Recognition of a plasmid stabilization protein by a nanobody

The target is a plasmid stabilization protein from Actinomycetota, and the sequence used may represent a single domain of it.

Target sequence: MIIRFHPDVYKQLQQLPRSVFPAVLNQIIGLAQDSRPHGCKKLVGGGGNDWRVRVGEYRIVYEIDDEGQSVTVMRVAHRRDVYR

The binder is a 125-residue nanobody. Both chains are numbered sequentially, so its positions follow no antibody numbering scheme.

Starting nanobody: EVQLVESGGGLVQPGGSLRLSCAASGFNFLFSTVAWFRQAPGKEREGVSGIIPVAGRTYYADSVKGRFTISSDNAKNTVYLQMNSLRPEDTAVYYCARALYLTLRPLDESLYDYWGKGTLVTVSS

The two are predicted to dock like this:
């Protein structure tokens, strides 16, 4: 499975604290091996195949395309910002 | 205007060393996957080594493990392949390729959408 990025995510990753960036990056890369890891949650109400995982106080929102064998990271944000 | 420019190929004796460079421009290098492939005369092209620059995560074909080292200089958007203990069977045209996504299977050539022109490595007495 390959990992794609929504264009907005590059800036969101660059703005992460240095202490958080390695853990968030490792979680994202891990989605290529397992797109539904322990602790993931499917998001409802969008009509899509959107999922969320947690890394400390941060959330990674991503979309799974099982037929295309890809994951698209849609948003990386602090938990207080992800619901905006 | 994507560019991948390979350099560093040449003629070397068995047991020798060469360092290949792949200078990249025109795309988001950090969040890409970059790999080296090679094609010997009369053989199918094969994956040699790959890297995810943002993570520093590296991959190697079994035939080159312990002899070849891939690295990147992210400030220069450049990938290197250090080739040590070269053998006649390493003789091939070496290609740099990139994909605009991350993969854990970087030696699968079907995942790559842009290829350099290649650089010839000849290992011979």
């Amino acid at each position: 499975m390959i990992i794609r990025f929504h264009p907005d995510v590059y800036k969101q990753l660059q703005q992460l604290p240095r202490s958080v960036f390695p853990a968030v990056l490792n979680q994202i890369i891990g989605l290529a091996q397992d797109s539904r890891p322990h602790g993931c949650k499917k998001l409802v109400g969008g009509g899509g195949n959107d999922w969320r995982v947690r890394v400390g106080e941060y959330r990674i929102v991503y979309e799974i395309d099982d037929e295309g064998q890809s994951v698209t990271v849609m948003r990386v944000a602090h938990r207080r910002d992800v619901y905006r | 205007e994507v560019q991948l420019v390979e350099s560093g190929g040449g003629l070397v004796q068995p047991g020798g060393s060469l360092r290949l460079s792949c200078a990249a421009s025109g795309f988001n290098f950090l969040f890409s996957t970059v790999a080296w492939f090679r094609q010997a005369p009369g053989k199918e092209r094969e994956g040699v080594s790959g890297i995810i620059p943002v993570a520093g995560r590296t991959y190697y074909a079994d035939s080159v493990k312990g002899r070849f080292t891939i690295s990147s200089d992210n400030a220069k958007n450049t990938v290197y392949l250090q080739m040590n203990s070269l053998r006649p069977e390493d003789t091939a045209v070496y290609y740099c390729a990139r994909a605009l996504y991350l993969t854990l299977r970087p030696l699968d050539e079907s995942l790559y959408d842009y290829w350099g022109k290649g650089t010839l490595v000849t290992v011979s007495s």

The site combines a strand, running from target I2 to F5, with a helical surface that includes target Y10, L13, F21, L25, I29, A32 and Q33. All three nanobody binding loops, CDR1 to CDR3, reach it. Every structure and outcome described here is computed, and none rests on measurement. Each mutant is made from, and compared with, the parent sequence, meaning the best design up to that point. Substitutions are always in the nanobody.

1. In models of the complex, the F31Y mutant binds more favorably than the parent sequence. This CDR1 residue lies against target F5, Y10 and L13 both before and after the substitution. Tyrosine preserves an aromatic face suited to these nonpolar surfaces, but the contacts do not reveal what its hydroxyl adds. F31Y is carried forward.

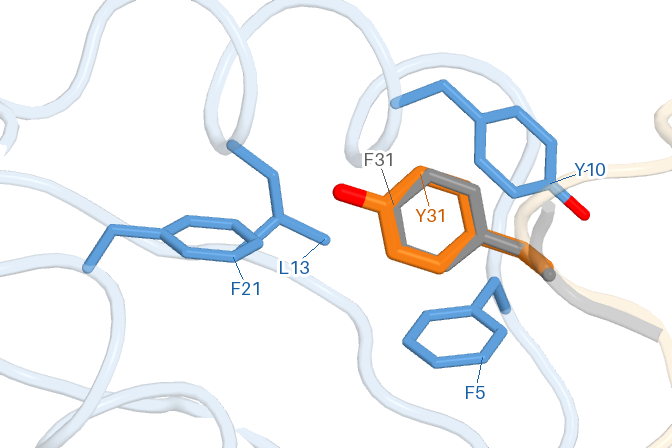
F31Y beside target F5, Y10, L13 and F21, with the old side chain gray, the new one orange and target residues blue. The close-ups each come from a single predicted structure, whose polar contacts are dashed; only those that persist from model to model count as bonds in the text.

2. Compared with the parent sequence, the nanobody carrying Y101D shows a large loss of predicted affinity. In CDR3, Y101 rests on target I2 and R4. Aspartate still touches both and forms a salt bridge with R4, while nanobody Y31 loses contact with target F5. An exposed ion pair apparently cannot replace a broad ring lying across the strand.

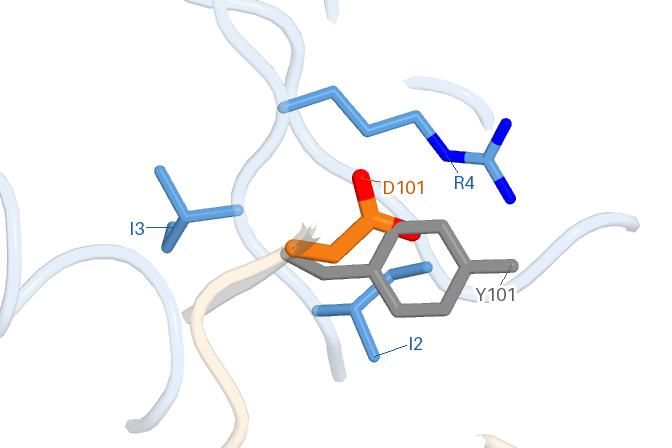
Y101D with target I2, I3 and R4.

3. R57M+L104Y is predicted to weaken binding greatly. Methionine in CDR2 keeps the arginine's contact with target I29, and tyrosine in CDR3 keeps the leucine's contacts with target A32 and Q33. The lost charge or the added bulk could be responsible, but the unchanged partners do not distinguish between them.

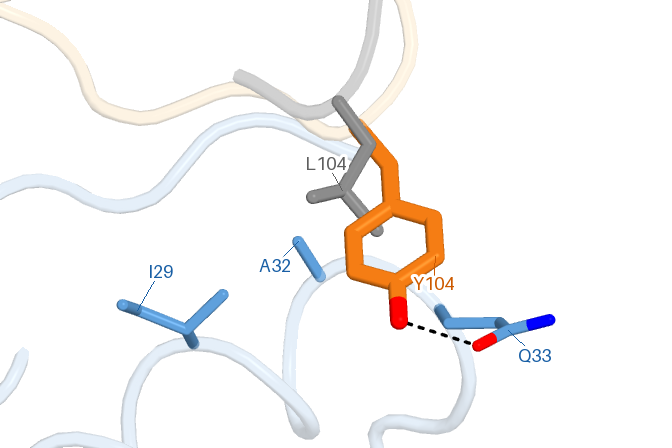
L104Y with target I29, A32 and Q33.

4. When Y101F+L102I is introduced, predicted binding improves. F101 covers target I2 and R4 as tyrosine does. Position 102 retains its backbone-to-backbone hydrogen bond with target I3, while its side chain shifts from target I3 and F5 to F5 and I29. A less polar ring and a differently branched aliphatic group may each fit better, so neither takes sole credit. Both enter the parent sequence.

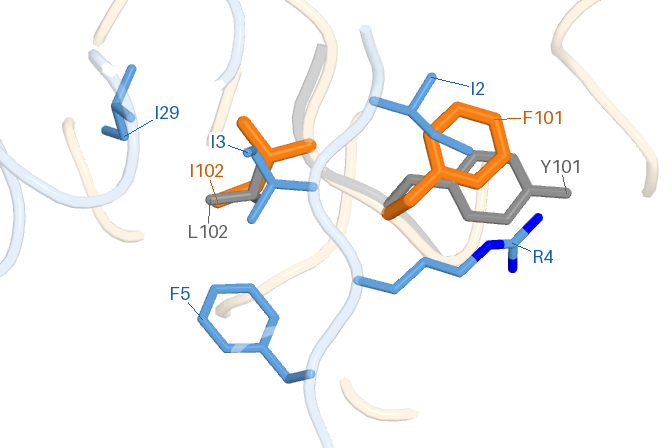
Y101F+L102I with target I2, I3, R4, F5 and I29.

5. The F101Y+I102F mutant is set against the parent sequence, and its computed binding is far inferior. Y101 keeps the same partners. F102 retains the backbone hydrogen bond and adds target I3 and L25 to its packing against F5 and I29. Since tyrosine at 101 is accommodated in earlier parents, crowding by the ring at 102 is plausible, although it is not tested alone.

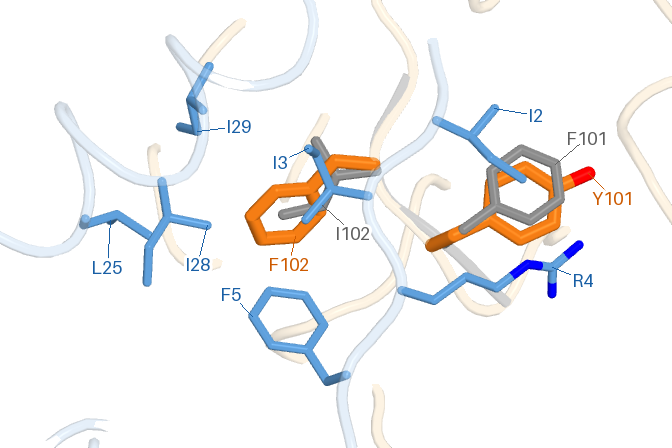
F101Y+I102F with target I2, I3, R4, F5, L25, I28 and I29.

6. In the modelled complex, the L100P mutant binds more favorably than the parent sequence. Neither residue makes a persistent contact with the target, so the contacts offer no explanation. Proline restricts backbone rotation and may hold the adjoining CDR3 residues in a shape suited to the strand. L100P is retained.

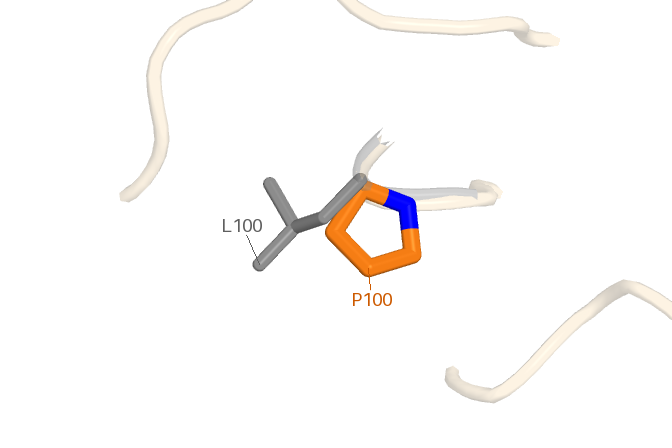
L100P, with no target residue near enough to be drawn.

7. The nanobody carrying F101R shows a large loss of predicted affinity relative to its parent. Phenylalanine lies over target I2 and R4, whereas the mutant cannot be placed reliably on the target. Replacing the ring with a flexible cation probably sacrifices packing and brings like charges together near target R4.

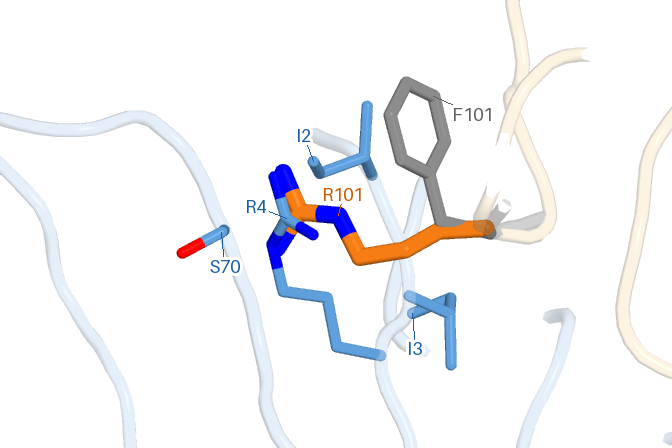
F101R, laid onto the earlier design's pose, with target I2, I3, R4 and S70.

8. V54P is predicted to weaken binding sharply. This CDR2 valine touches target F21 and L25, but proline reaches only L25. Elsewhere, nanobody I102 gains contact with target I3. Proline is nonpolar too, which suggests that the trouble lies in its shape or its constraint on the loop.

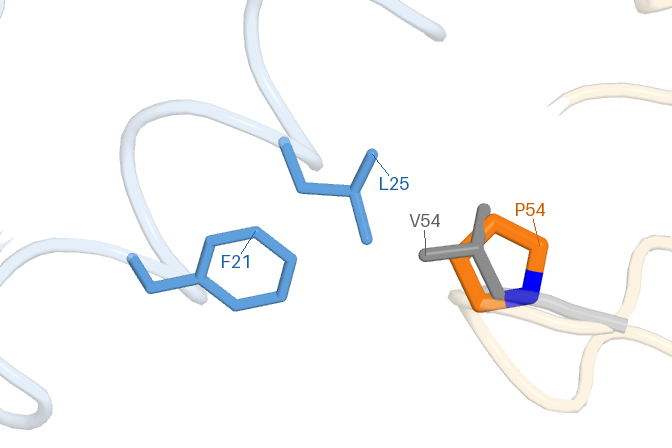
V54P with target F21 and L25.

9. When F101M is introduced, predicted binding is greatly weakened. Methionine touches target I2 and R4 just as phenylalanine does, so the identity of the partners does not explain the loss. Together with the aspartate and arginine mutants, the result suggests that this position needs a flat, rigid ring as well as nonpolar character.

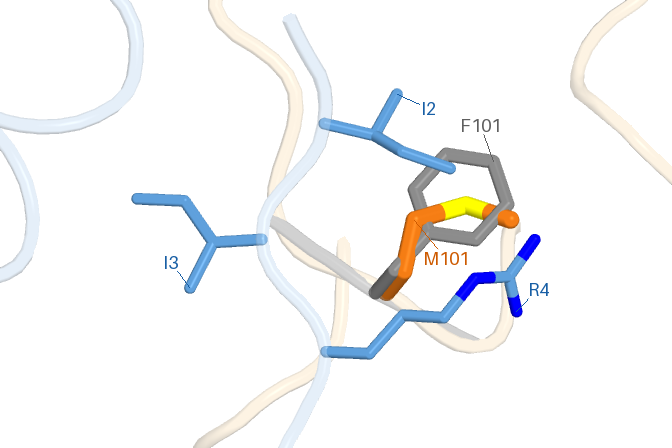
F101M with target I2, I3 and R4.

10. Set against the parent sequence, the I102T mutant proves far inferior in computed binding. In the current parent, isoleucine packs against target F5 and its backbone pairs with target I3. With threonine, no dependable binding geometry emerges. Threonine branches as isoleucine does but is shorter and polar, and probably serves this hydrophobic spot poorly.

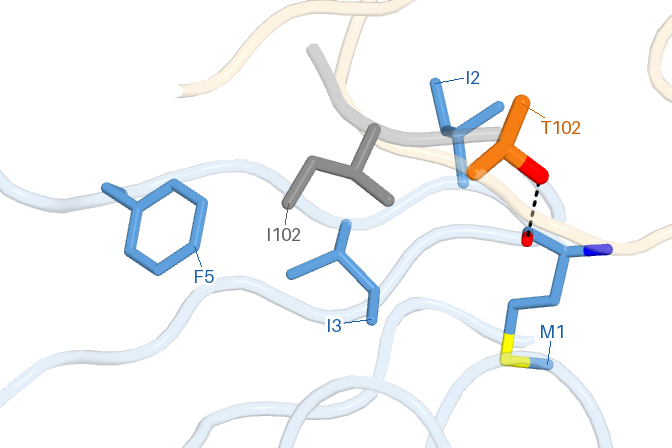
I102T with target M1, I2, I3 and F5.

11. In models of the complex, the A55V mutant binds less favorably than the parent sequence. Alanine in CDR2 only grazes target L25 and I29. Valine packs against both, but neighboring nanobody V54 loses target F21. The extra bulk seems to make its contacts at the expense of an existing one.

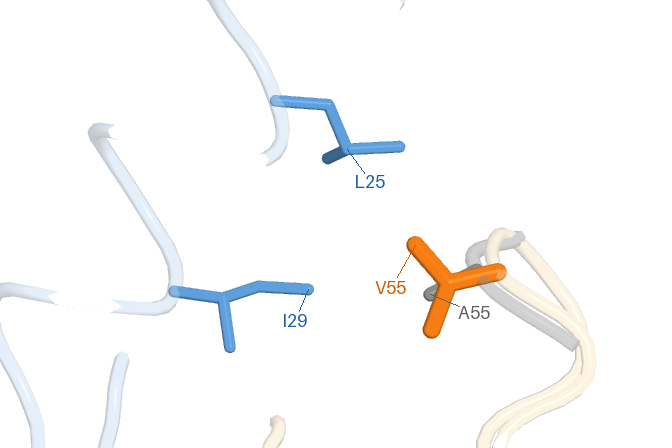
A55V with target L25 and I29.

12. Relative to the parent sequence, the nanobody carrying T103L shows a large loss of predicted affinity. Threonine in CDR3 lies at the edge of contact with target I2, and leucine packs against it. The added contact does not account for the loss. Threonine may instead help maintain the loop's conformation.

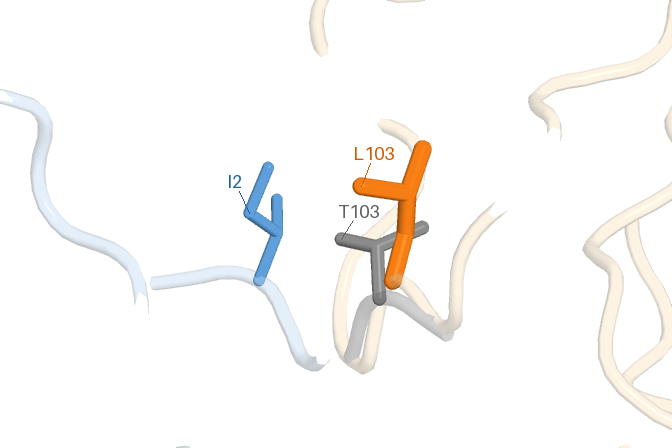
T103L with target I2.

13. Y31F+F101Y is predicted to weaken binding. Both positions revert to their starting residues and keep their partners: target F5, Y10 and L13 for position 31, and target I2 and R4 for position 101. The first mutant suggests that losing tyrosine at 31 contributes, leaving the effect of the hydroxyl at 101 unresolved.

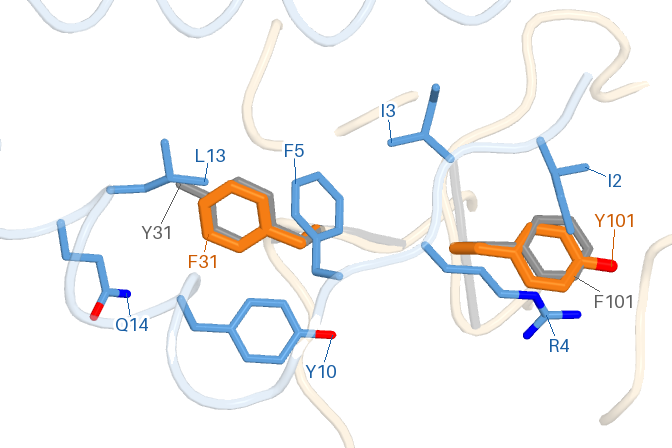
Y31F+F101Y with target I2, I3, R4, F5, Y10, L13 and Q14.

14. When Y31E is introduced, predicted binding is severely weakened. Tyrosine sits against target F5, Y10 and L13, whereas the glutamate mutant has no reliable placement. A carboxylate is costly to remove from water, and this largely nonpolar patch probably offers little compensation for that cost or for the missing ring.

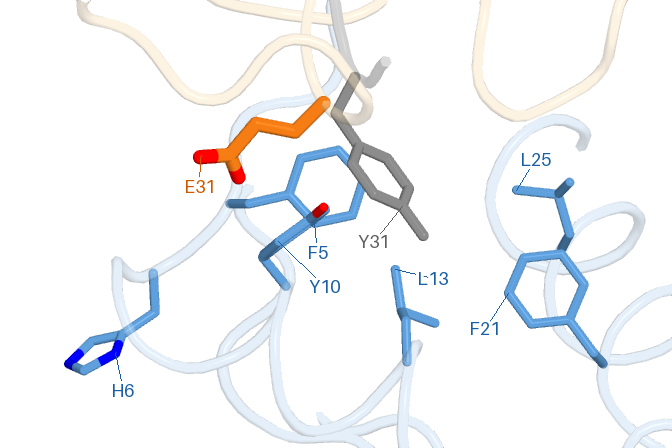
Y31E with target F5, H6, Y10, L13, F21 and L25.

15. The N28R+L104P mutant is set against the parent sequence, and its computed binding is inferior. Arginine in CDR1 touches target Y10, as asparagine does. Proline keeps target A32 but loses Q33, and nanobody I102 gains target I3. The shorter reach at 104 may matter, but its effect cannot be separated from that of N28R.

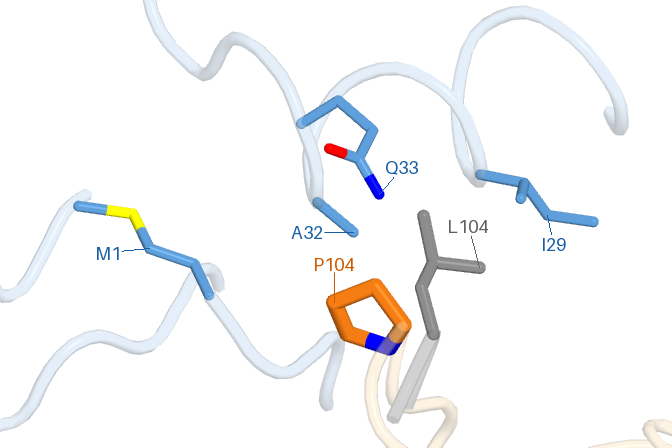
L104P with target M1, I29, A32 and Q33.

16. In modelling, the Y31K+L104G mutant binds far less favorably than the parent sequence. No trustworthy arrangement of the complex is obtained. Lysine replaces the ring that lies on target F5, Y10 and L13 with a charged chain, while glycine removes the side chain covering target A32 and Q33. Either could be damaging.

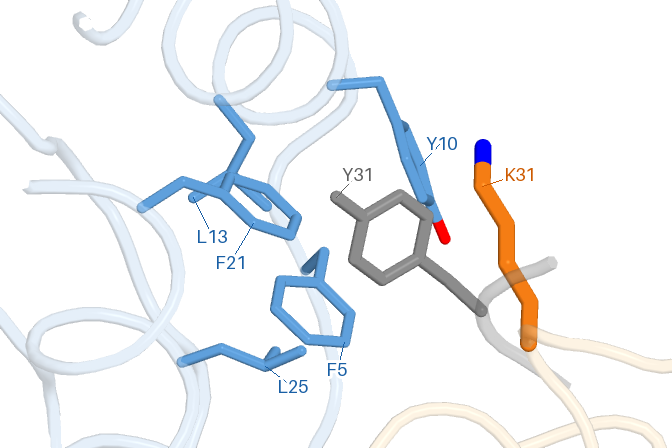
Y31K with target F5, Y10, L13, F21 and L25.

17. Compared with the parent sequence, the nanobody carrying L104Q shows a loss of predicted affinity. Glutamine gives up leucine's contacts with target A32 and Q33, instead touching target I29 and hydrogen bonding to its backbone. Because that bond must compete with water, it probably repays less than the nonpolar packing it replaces.

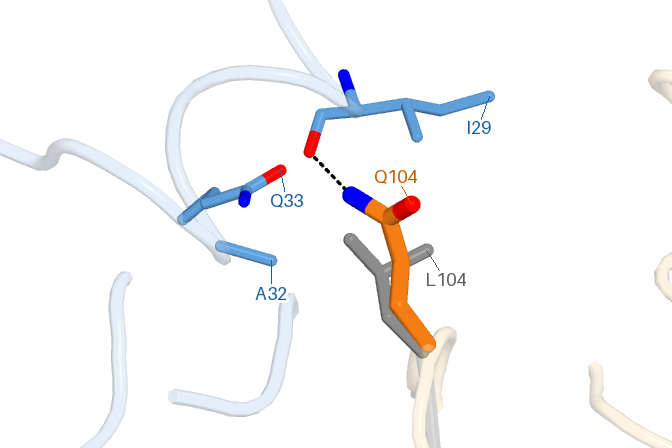
L104Q with target I29, A32 and Q33.

18. V54W is predicted to weaken binding greatly. Tryptophan keeps valine's partners, target F21 and L25, and extends to target F5, L13, I28 and I29. Nanobody I102 also gains target I3. The indole matches this surface in hydrophobicity but is probably too large to lodge there without straining the interface.

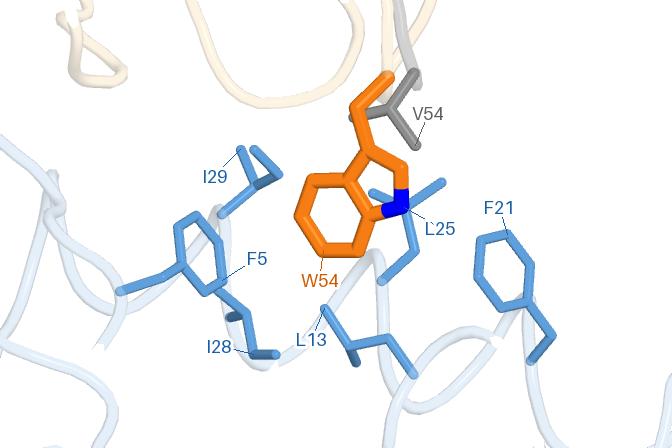
V54W with target F5, L13, F21, L25, I28 and I29.

19. When Y31F+I102W is introduced, predicted binding is greatly weakened. F31 keeps target F5 and Y10 but exchanges L13 for V9. W102 preserves the backbone hydrogen bond and spreads beyond target F5 to I3, L25, I28 and I29. As with F102, a large ring may crowd the site, although the reversion at 31 may share the cost.

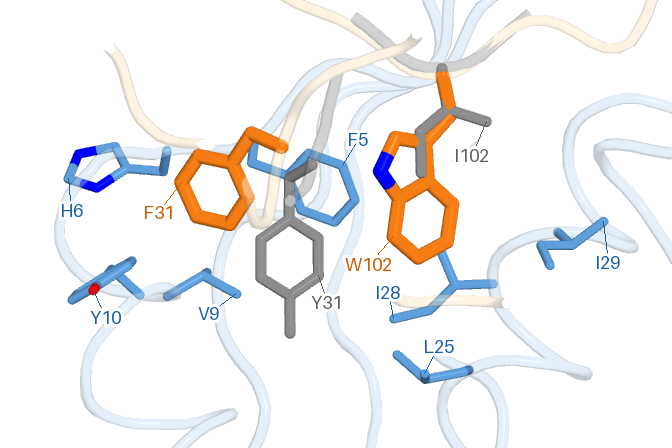
Y31F+I102W with target F5, H6, V9, Y10, L25, I28 and I29.

The best design overall is the sixth mutant, which carries F31Y+L100P+Y101F+L102I relative to the start. Its predicted binding is far better than that of the starting nanobody, and its interface is modelled with confidence.

Final nanobody: EVQLVESGGGLVQPGGSLRLSCAASGFNFLYSTVAWFRQAPGKEREGVSGIIPVAGRTYYADSVKGRFTISSDNAKNTVYLQMNSLRPEDTAVYYCARAPFITLRPLDESLYDYWGKGTLVTVSS

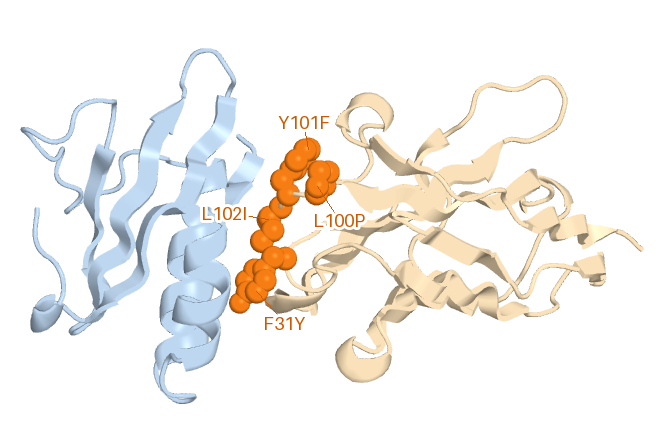
The whole final complex, with the target pale blue, the nanobody pale orange and side chains that differ from the start as orange spheres.

For this target, the predictions favor closely fitted, mostly nonpolar side chains around a backbone hydrogen bond between nanobody position 102 and target I3. Two nanobody positions call for aromatic rings: 31, preferably tyrosine, against target F5, Y10 and L13, and 101, phenylalanine in the best design, across target I2 and R4. Three call for modest aliphatic groups: valine at 54 against target F21 and L25, isoleucine at 102 against target F5, and leucine at 104 against target A32 and Q33. Proline is favored at 100, outside direct contact, and the best design retains N28 beside target Y10 and the small A55 and T103 at the margins.

The predictions disfavor charges in place of either ring, methionine at 101, polar replacements at 102 or 104, proline at 54, and added bulk at 54, 55, 103 and probably 102. A new salt bridge, hydrogen bond or wider contact is no assurance of better predicted binding, and appears to count for less here than preserving the fit of these nonpolar side chains.